# Changing a nanobody at its interface with dynein light chain

The starting design was a 123-residue nanobody (VHH) that sat against a helix, nearby loops and the N-terminus of a dynein light chain from Digenea. All structures and outcomes described here came from computation, and none was measured.

Target sequence: MKFCIRKTEMAELMQKDVITATTEALQQYDTEKDICAYLKKVFDKKYGPTWHCVVGHHYGSFITHDSGDFIYMDIGNVGLLLFRCG

Starting design: QWQLVESGGGLVQAGGSLRLSCTASGFTGSIFGMGWYRQTAGNEREWVAFIGLRPFKLYADSVKGRFTISRDNAKNTVYLQMNSLKPEDTAVYYCAANTLRVNGNDYEFEEYWGQGTPVTVSS

In silico complex, binder last:
Amino acid sequence: MKFCIRKTEMAELMQKDVITATTEALQQYDTEKDICAYLKKVFDKKYGPTWHCVVGHHYGSFITHDSGDFIYMDIGNVGLLLFRCG
Amino acid sequence: QWQLVESGGGLVQAGGSLRLSCTASGFTGSIFGMGWYRQTAGNEREWVAFIGLRPFKLYADSVKGRFTISRDNAKNTVYLQMNSLKPEDTAVYYCAANTLRVNGNDYEFEEYWGQGTPVTVSS
Repeated sequence: MKFCIRKTEMAELMQKDVITATTEALQQYDTEKDICAYLKKVFDKKYGPTWHCVVGHHYGSFITHDSGDFIYMDIGNVGLLLFRCG
Repeated sequence: QWQLVESGGGLVQAGGSLRLSCTASGFTGSIFGMGWYRQTAGNEREWVAFIGLRPFKLYADSVKGRFTISRDNAKNTVYLQMNSLKPEDTAVYYCAANTLRVNGNDYEFEEYWGQGTPVTVSS
């Protein structure tokens, strides 16, 4: 299974943190909700609040984010959206 | 050395079932998930299913509701239960393992593949 970054404004180090946190979540949790909660918790702590995360199969999204603080990445056939706003 | 050994493939009639197994051994890095791919002649390998350690499960749309992935952590083994098989499920099925290593500011994301187990679904 591959992680495929579809769109991002993040610097490479921040993208690495997303991938690392995602693999940590996959080792600890078994639902999309808990994966999201972990990603948000890690990023709120490391980069400051307020991060939001969505993981799901078929969804549309329309969001506003702080400059540079956005990533959309596939986990297999599921989309992970992580962004900071607030 | 990494080793992924698949078993359970064979010939089955449409509507039937098969259960594939894959045992991982020789792992030196951290496996965060395992899964299955399949490949028909002349085509690229198609992702089928993934299972994480706790266990987060994903399925390709073409198999959702018919296939079930599971794991036995004590045996370091994953299974693919394939029900309601169709002729289009005919393929060589490959086990895969995903690892991540982090070295300072770099990371190594790797995917390892078994040798494959053939599945034929006749009409």

Numbering is sequential along each chain and follows no antibody scheme. Residues belong to the binder unless identified as the target's.

In CDR1, F32 lay against target F3, T23, L26 and Q27, and S30 hydrogen-bonded to that glutamine. In CDR2, F50, L53, R54 and F56 gathered around target L26 and the stretch following it, while L58 and Y59 reached target I75, N77 and V78. CDR3 followed the helix, with L100 on target T20 and T23 and Y107 on target K16 and I19. The backbone of target M1 formed hydrogen bonds with Y37, N98 and E111, and W47 and F50 also rested against this methionine.

Each round changed the best design so far, called the parent.

1. F56->K with N105->Y ranked far worse than the starting design. F56 had nestled among target L26, D30, T31, E32 and I35, whereas N105 in CDR3 only grazed target L13 and K16. The variant could not be placed reliably. Lysine might have complemented the nearby acids, but losing an aromatic ring against leucine and isoleucine plausibly mattered more.

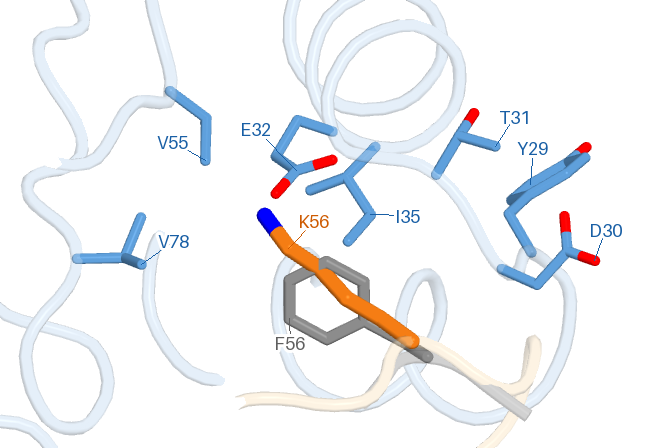
F56->K is overlaid on the parent's pose near target E32 and I35, with the old side chain gray, the new one orange and target residues blue. The close-ups each come from a single predicted structure, whose polar contacts are dashed; only those that persist from model to model count as bonds in the text.

2. F50->W and L58->R, both in CDR2, gave much lower predicted affinity. F50 had touched target M1 and L26, and L58 had covered target I75 and V78. No dependable pose emerged. A larger ring may have crowded the first hydrophobic patch, or a charge may have suited the second poorly.

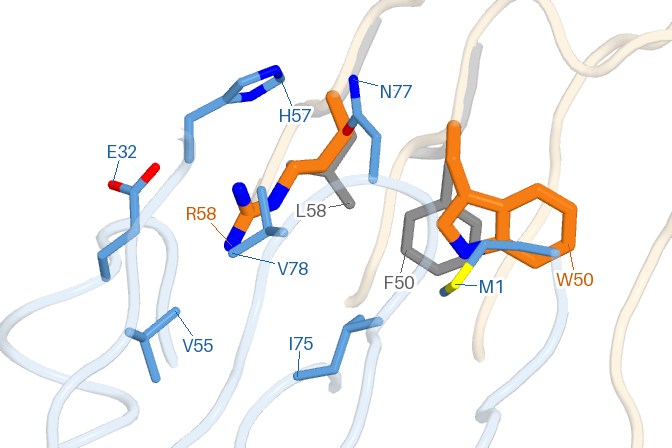
F50->W and L58->R are overlaid on the parent's pose near target M1, I75 and V78.

3. The predicted effect of N98->V with D106->E, both in CDR3, was negative. N98 had hydrogen-bonded to the backbone of target M1, which a valine side chain cannot do, while D106 had only brushed target K16. The lost bond was a reasonable suspect, although the variant's placement was too uncertain to confirm it.

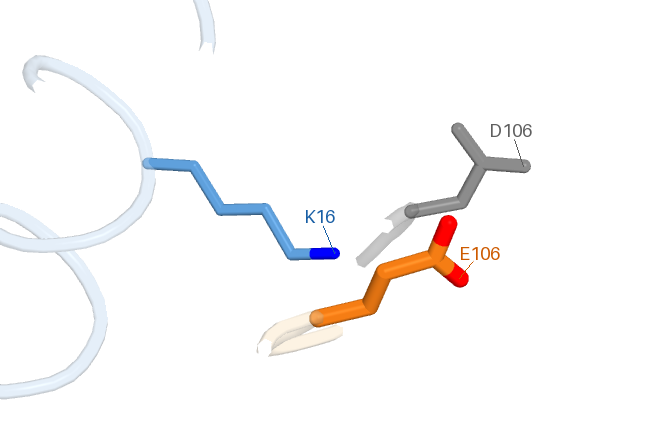
D106->E is superimposed on the parent's pose beside target K16.

4. R54->K with Y107->L ranked better, and this design became the parent. K54 kept arginine's contacts with target Q27, Q28 and Y29 and added a backbone-to-backbone hydrogen bond with target D30. L107 covered target K16 and I19 as tyrosine had. The new bond suggested that CDR2 had settled differently, but either change could have brought the gain.

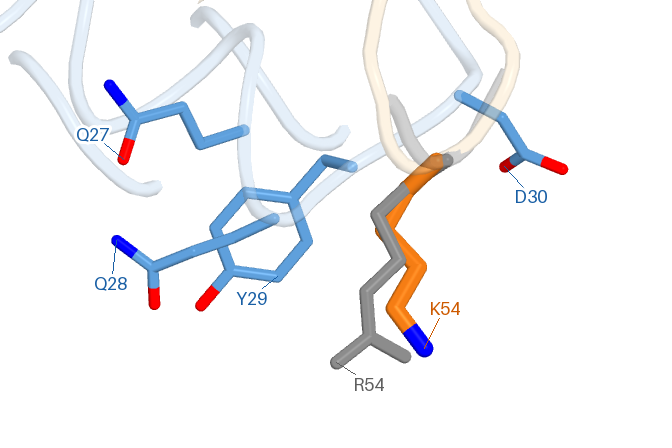
R54->K is shown with target Q27, Q28, Y29 and D30.

5. With F56->Y and Y59->Q, predicted affinity was lower than the new parent's. Y56 preserved the ring's packing and added a hydrogen bond to target E32. Q59 retained the bond from its backbone to target N77, and D61 gained a bond to that same residue. These contacts did not explain the decline.

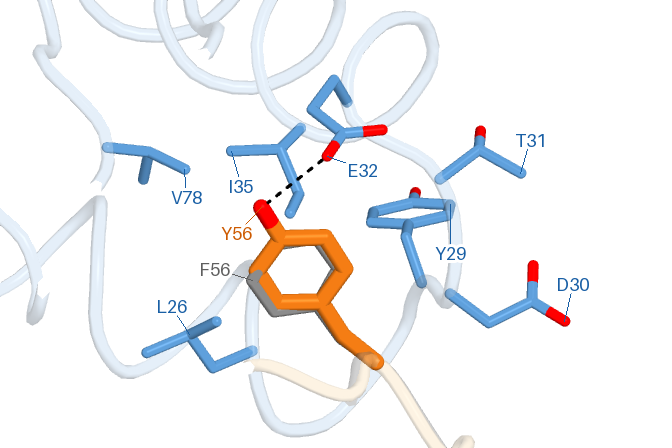
F56->Y is shown among target L26, E32 and I35.

6. G29->F with N105->L had a strongly negative predicted effect. G29 in CDR1 had made no lasting target contact, while the backbone of N105 bonded to target K16 in this parent. The variant found no convincing pose. Glycine permits backbone shapes that other residues resist, so replacing it may have disturbed CDR1, though its effect was not separated from leucine's.

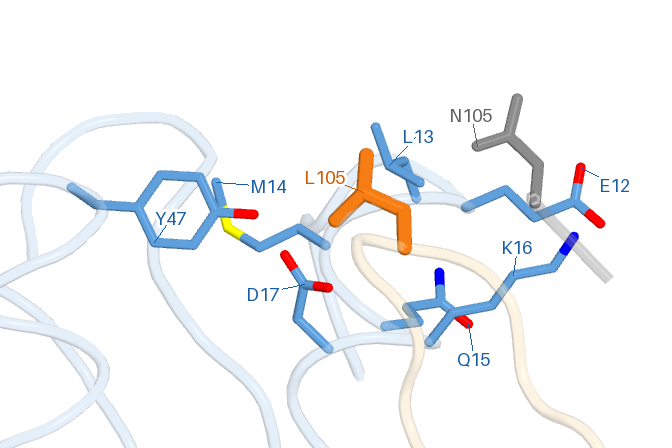
N105->L is overlaid on the parent's pose near target L13, K16 and D17.

7. F56->Y paired with V102->P ranked far worse. Y56 again bonded to target E32, while position 102 lost its light touch on target T20. Elsewhere, S30 gained a bond to target Q27 and N98 packed against target M1, but L107 came off target I19. Proline restricts the backbone and may have bent CDR3 away from the helix.

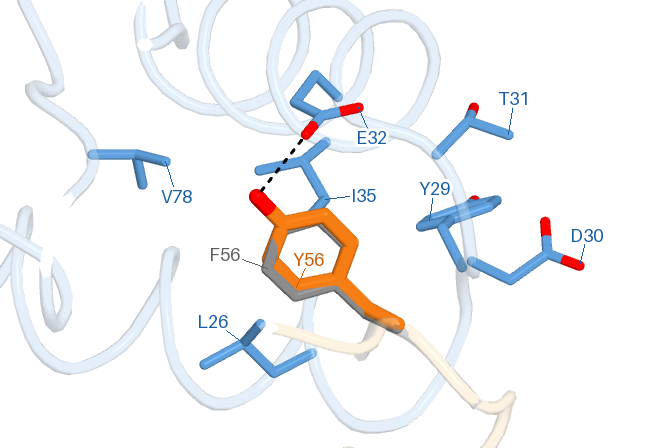
F56->Y appears beside target D30, T31, E32 and I35.

8. G52->T and Y59->Q left predicted affinity much lower. Glycine had scarcely met target L26, whereas threonine packed against it and bonded to its backbone. Q59 kept its backbone bond to target N77, and D61 gained bonds to target H58 and N77. However, F50 lost target L26, and L53 lost both its backbone bond to that leucine and its contact with target Q27. The added side chain seemed to have made contacts by displacing its neighbours.

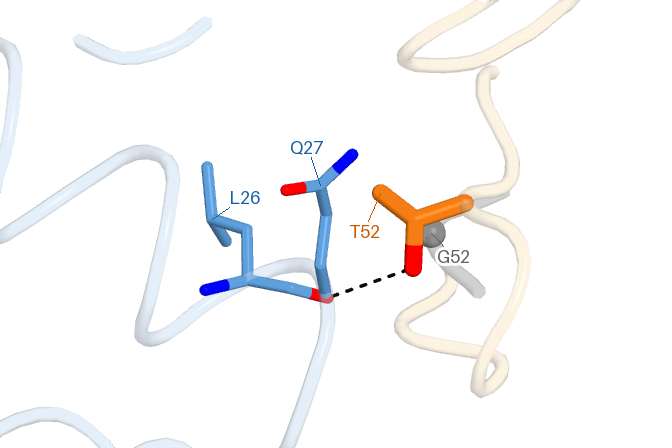
G52->T is shown next to target L26 and Q27.

9. For F32->T with L107->N, the predicted effect was strongly negative. F32 had spanned target F3, T23, L26 and Q27, and L107 had rested on target K16 and I19. No reliable pose remained. Both changes replaced hydrophobic side chains with polar ones, probably weakening the packing along the helix.

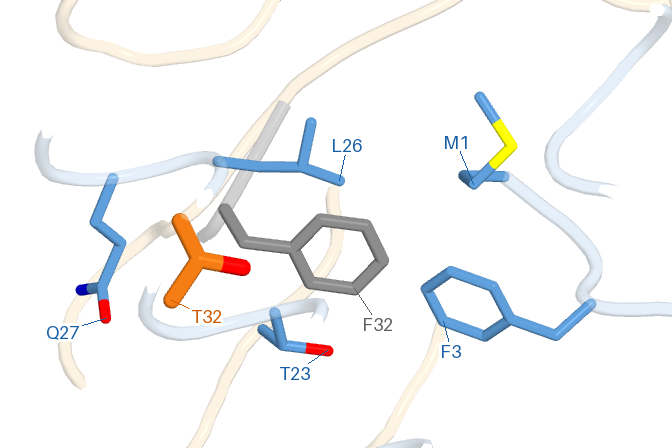
F32->T is shown with target F3, T23, L26 and Q27.

10. The variant carrying F32->P and F50->R ranked far worse. Both rings had lain against target L26, with F32 also reaching target F3 and F50 reaching target M1. The new arrangement was uncertain, but proline offers little of a phenyl ring's reach, and arginine would have brought charge into a largely nonpolar patch.

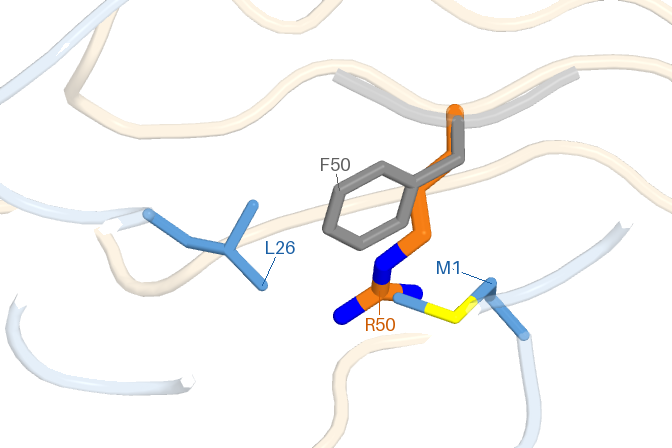
F50->R is superimposed on the parent's pose near target M1 and L26.

11. F56->Y with E108->D gave higher predicted affinity, and both changes were carried forward. Y56 kept the ring's contacts and bonded to target E32, and W47 regained contact with target M1. Position 108 in CDR3 had no steady contact before or after. Because the same tyrosine bond had appeared in rounds 5 and 7, the accompanying change evidently mattered: Y59->Q and V102->P may have been harmful, or D108 may have helped indirectly.

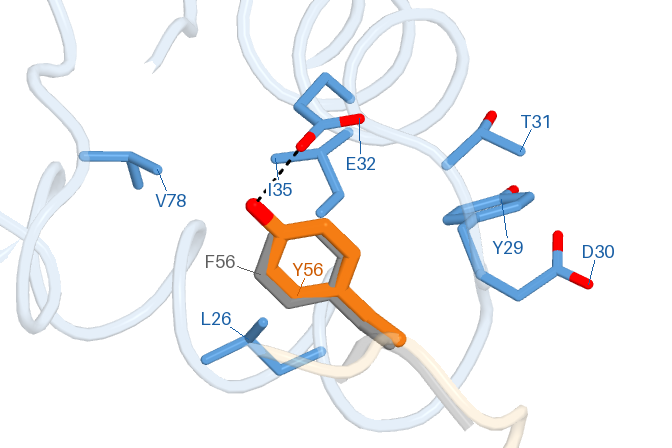
F56->Y is shown against target L26, Y29, E32 and I35.

12. V102->P with L107->F ranked far worse than the updated parent. P102 gave up valine's slight contact with target T20, and F107 lay on that threonine instead of target K16 and I19. L58 picked up target I75, but W47 lost target M1 and N105 lost its backbone bond to target K16. As in round 7, proline at 102 coincided with position 107 leaving target I19, suggesting a distorted loop.

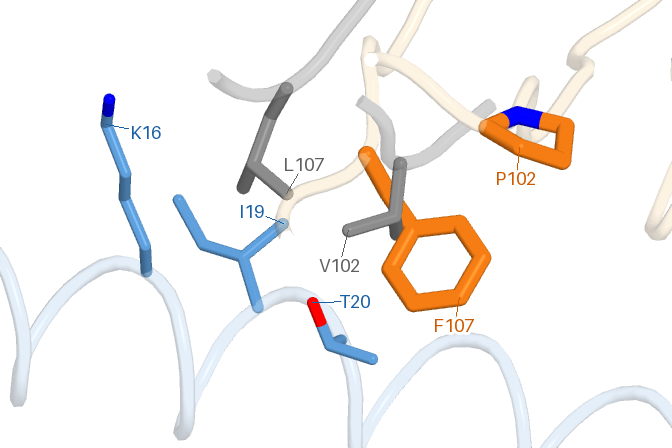
V102->P and L107->F are shown with target K16, I19 and T20.

13. After F50->L and N105->W, predicted affinity was much lower. The parent had used F50 against target M1 and L26 and the N105 backbone against target K16, while the variant had no trustworthy placement. Leucine may have filled the ring's space poorly despite being hydrophobic, or tryptophan may have been too bulky for its place in CDR3.

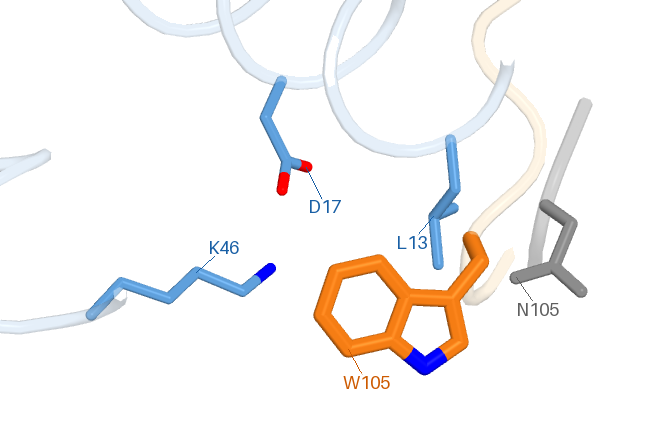
N105->W is overlaid on the parent's pose near target L13, D17 and K46.

14. Y56->I together with L58->Q had a large negative predicted effect. Y56 had packed between target L26, I35 and their neighbours while bonding to target E32, and L58 had touched target V78. The pose became uncertain. Isoleucine lacks both the flat ring and the hydroxyl, and glutamine is polar, so either change could have loosened CDR2.

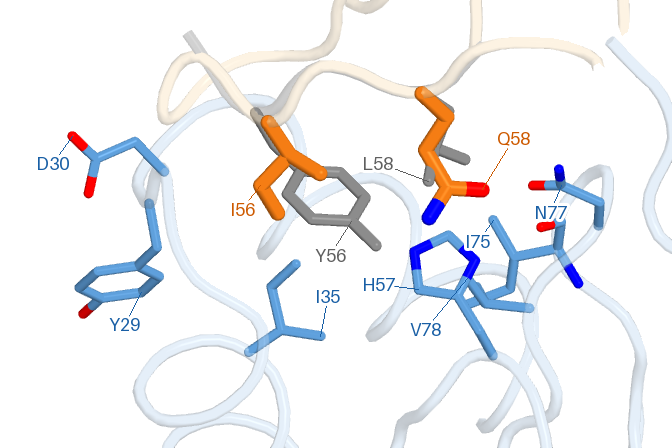
Y56->I and L58->Q are overlaid on the parent's pose near target I35, I75 and V78.

15. Y56->N with N105->Q ranked far worse. With no reliable pose, the fate of the bond between the N105 backbone and target K16 was unknown. Asparagine can form hydrogen bonds but was unlikely to replace tyrosine's broad contact with target L26 and I35. Alongside the lysine and isoleucine variants, this suggested a preference for a ring at 56, though each had carried a second change.

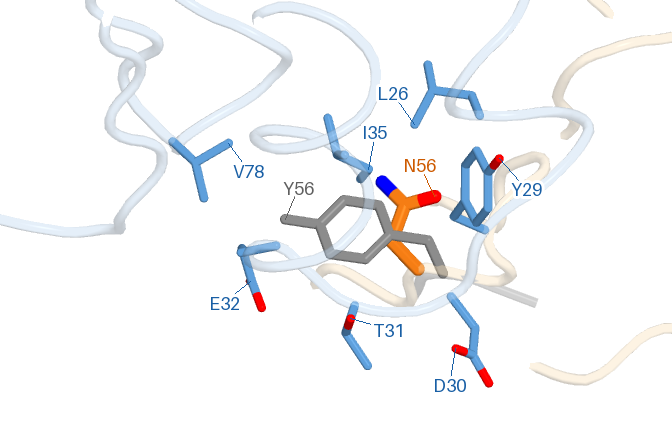
Y56->N is superimposed on the parent's pose among target L26, E32 and I35.

16. N105->D and D106->W made predicted affinity much lower. In the parent, target K16 had received a hydrogen bond through the N105 backbone and formed a salt bridge with D106. Both replacements merely skimmed that lysine, and W47 lost target M1. Moving the negative charge one position along the loop apparently did not substitute for the original pairing.

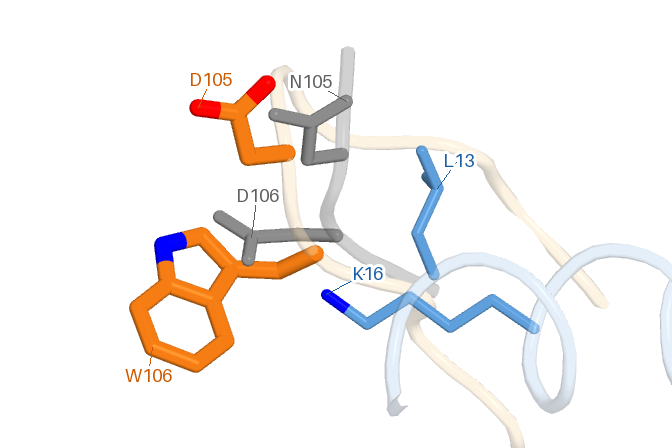
N105->D and D106->W are shown beside target L13 and K16.

17. The predicted effect of L53->M with N98->L was strongly negative. L53 had made a backbone-to-backbone bond with target L26 and leaned on target Q27, while N98 had bonded to the backbone of target M1. The variant could not be positioned with confidence. As in round 3, a nonpolar side chain at 98 removed a hydrogen-bonding group, a plausible cause that did not rule out a cost from methionine.

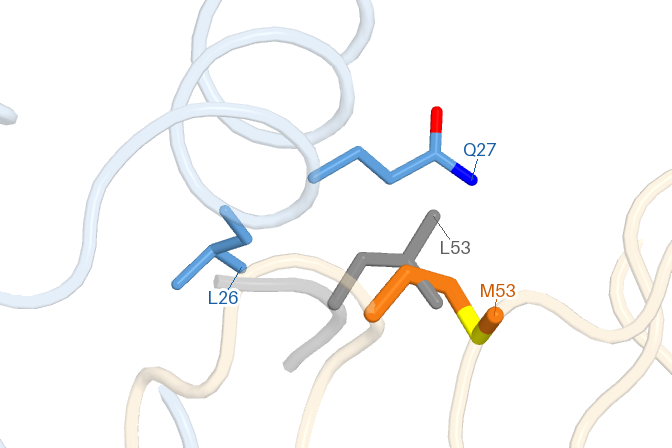
L53->M is shown with target L26 and Q27.

18. K54->G with L107->Y ranked better and supplied the next parent. G54 gave up lysine's contacts with target Q27 through D30 and instead bonded backbone to backbone with target L26. P55 now touched target D30, and Y56 gained a similar backbone bond with target Y29. The restored Y107 still covered target K16 and I19. That lysine lost its links to N105 and D106 but bonded to the G104 backbone. Glycine's flexibility may have let CDR2 fit more closely, although tyrosine could also have contributed.

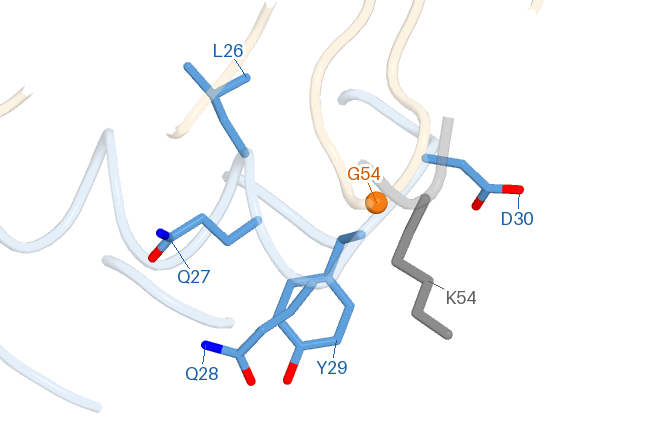
K54->G is shown along target L26 through D30.

19. L53->R with N105->L left predicted affinity essentially unchanged, so the parent was kept. R53 preserved the backbone bond with target L26 and the packing on target Q27. Position 105 exchanged contact with target L13 for a bond from its backbone to target K16. Reliance on backbone atoms may explain why these side chains were tolerated, and the result made G29->F the likelier problem in round 6, albeit in a different parent.

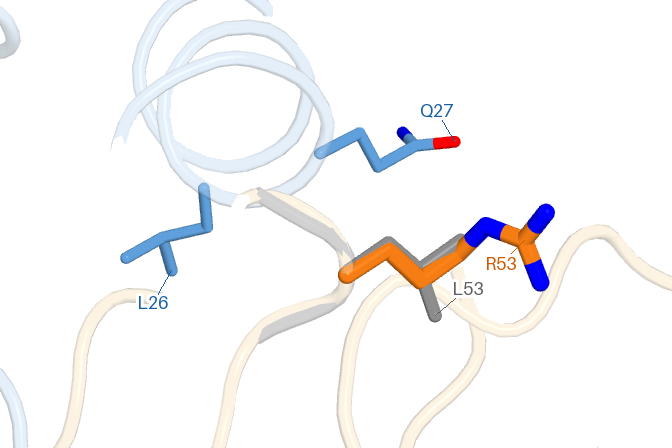
L53->R is shown beside target L26 and Q27.

The best design overall came from round 18. It ranked far better than the start and had a confidently predicted interface. Its net changes were R54->G, F56->Y and E108->D, since position 107 had returned to tyrosine.

Final design: QWQLVESGGGLVQAGGSLRLSCTASGFTGSIFGMGWYRQTAGNEREWVAFIGLGPYKLYADSVKGRFTISRDNAKNTVYLQMNSLKPEDTAVYYCAANTLRVNGNDYDFEEYWGQGTPVTVSS

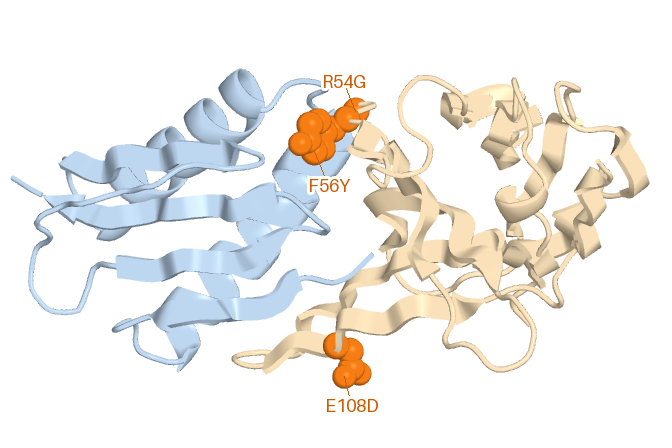
The final complex is shown with the target pale blue, the binder pale orange and the side chains that differ from the start as orange spheres.

For this target, the predictions favored aromatic side chains at 32, 50 and 56, arranged around target L26 and extending to target M1, F3 and I35. Tyrosine at 56 could also bond to target E32. They favored hydrophobic L58 against target V78, tyrosine or leucine at 107 against target K16 and I19, and polar N98 at the backbone of target M1, alongside the untested Y37 and E111. In CDR2, the preferred design had glycines at 52 and 54 and backbone hydrogen bonds to target L26 and Y29.

The predictions disfavored designs that removed the central rings, enlarged 50 or 52, made 58 polar or charged, made 98 nonpolar, or put phenylalanine at 29, glutamine at 59, proline at 102 or tryptophan at 106. Because changes came in pairs, each single-position preference remained an inference. Extra hydrogen bonds alone did not ensure higher predicted affinity, and the favored designs added them while keeping the central hydrophobic packing intact.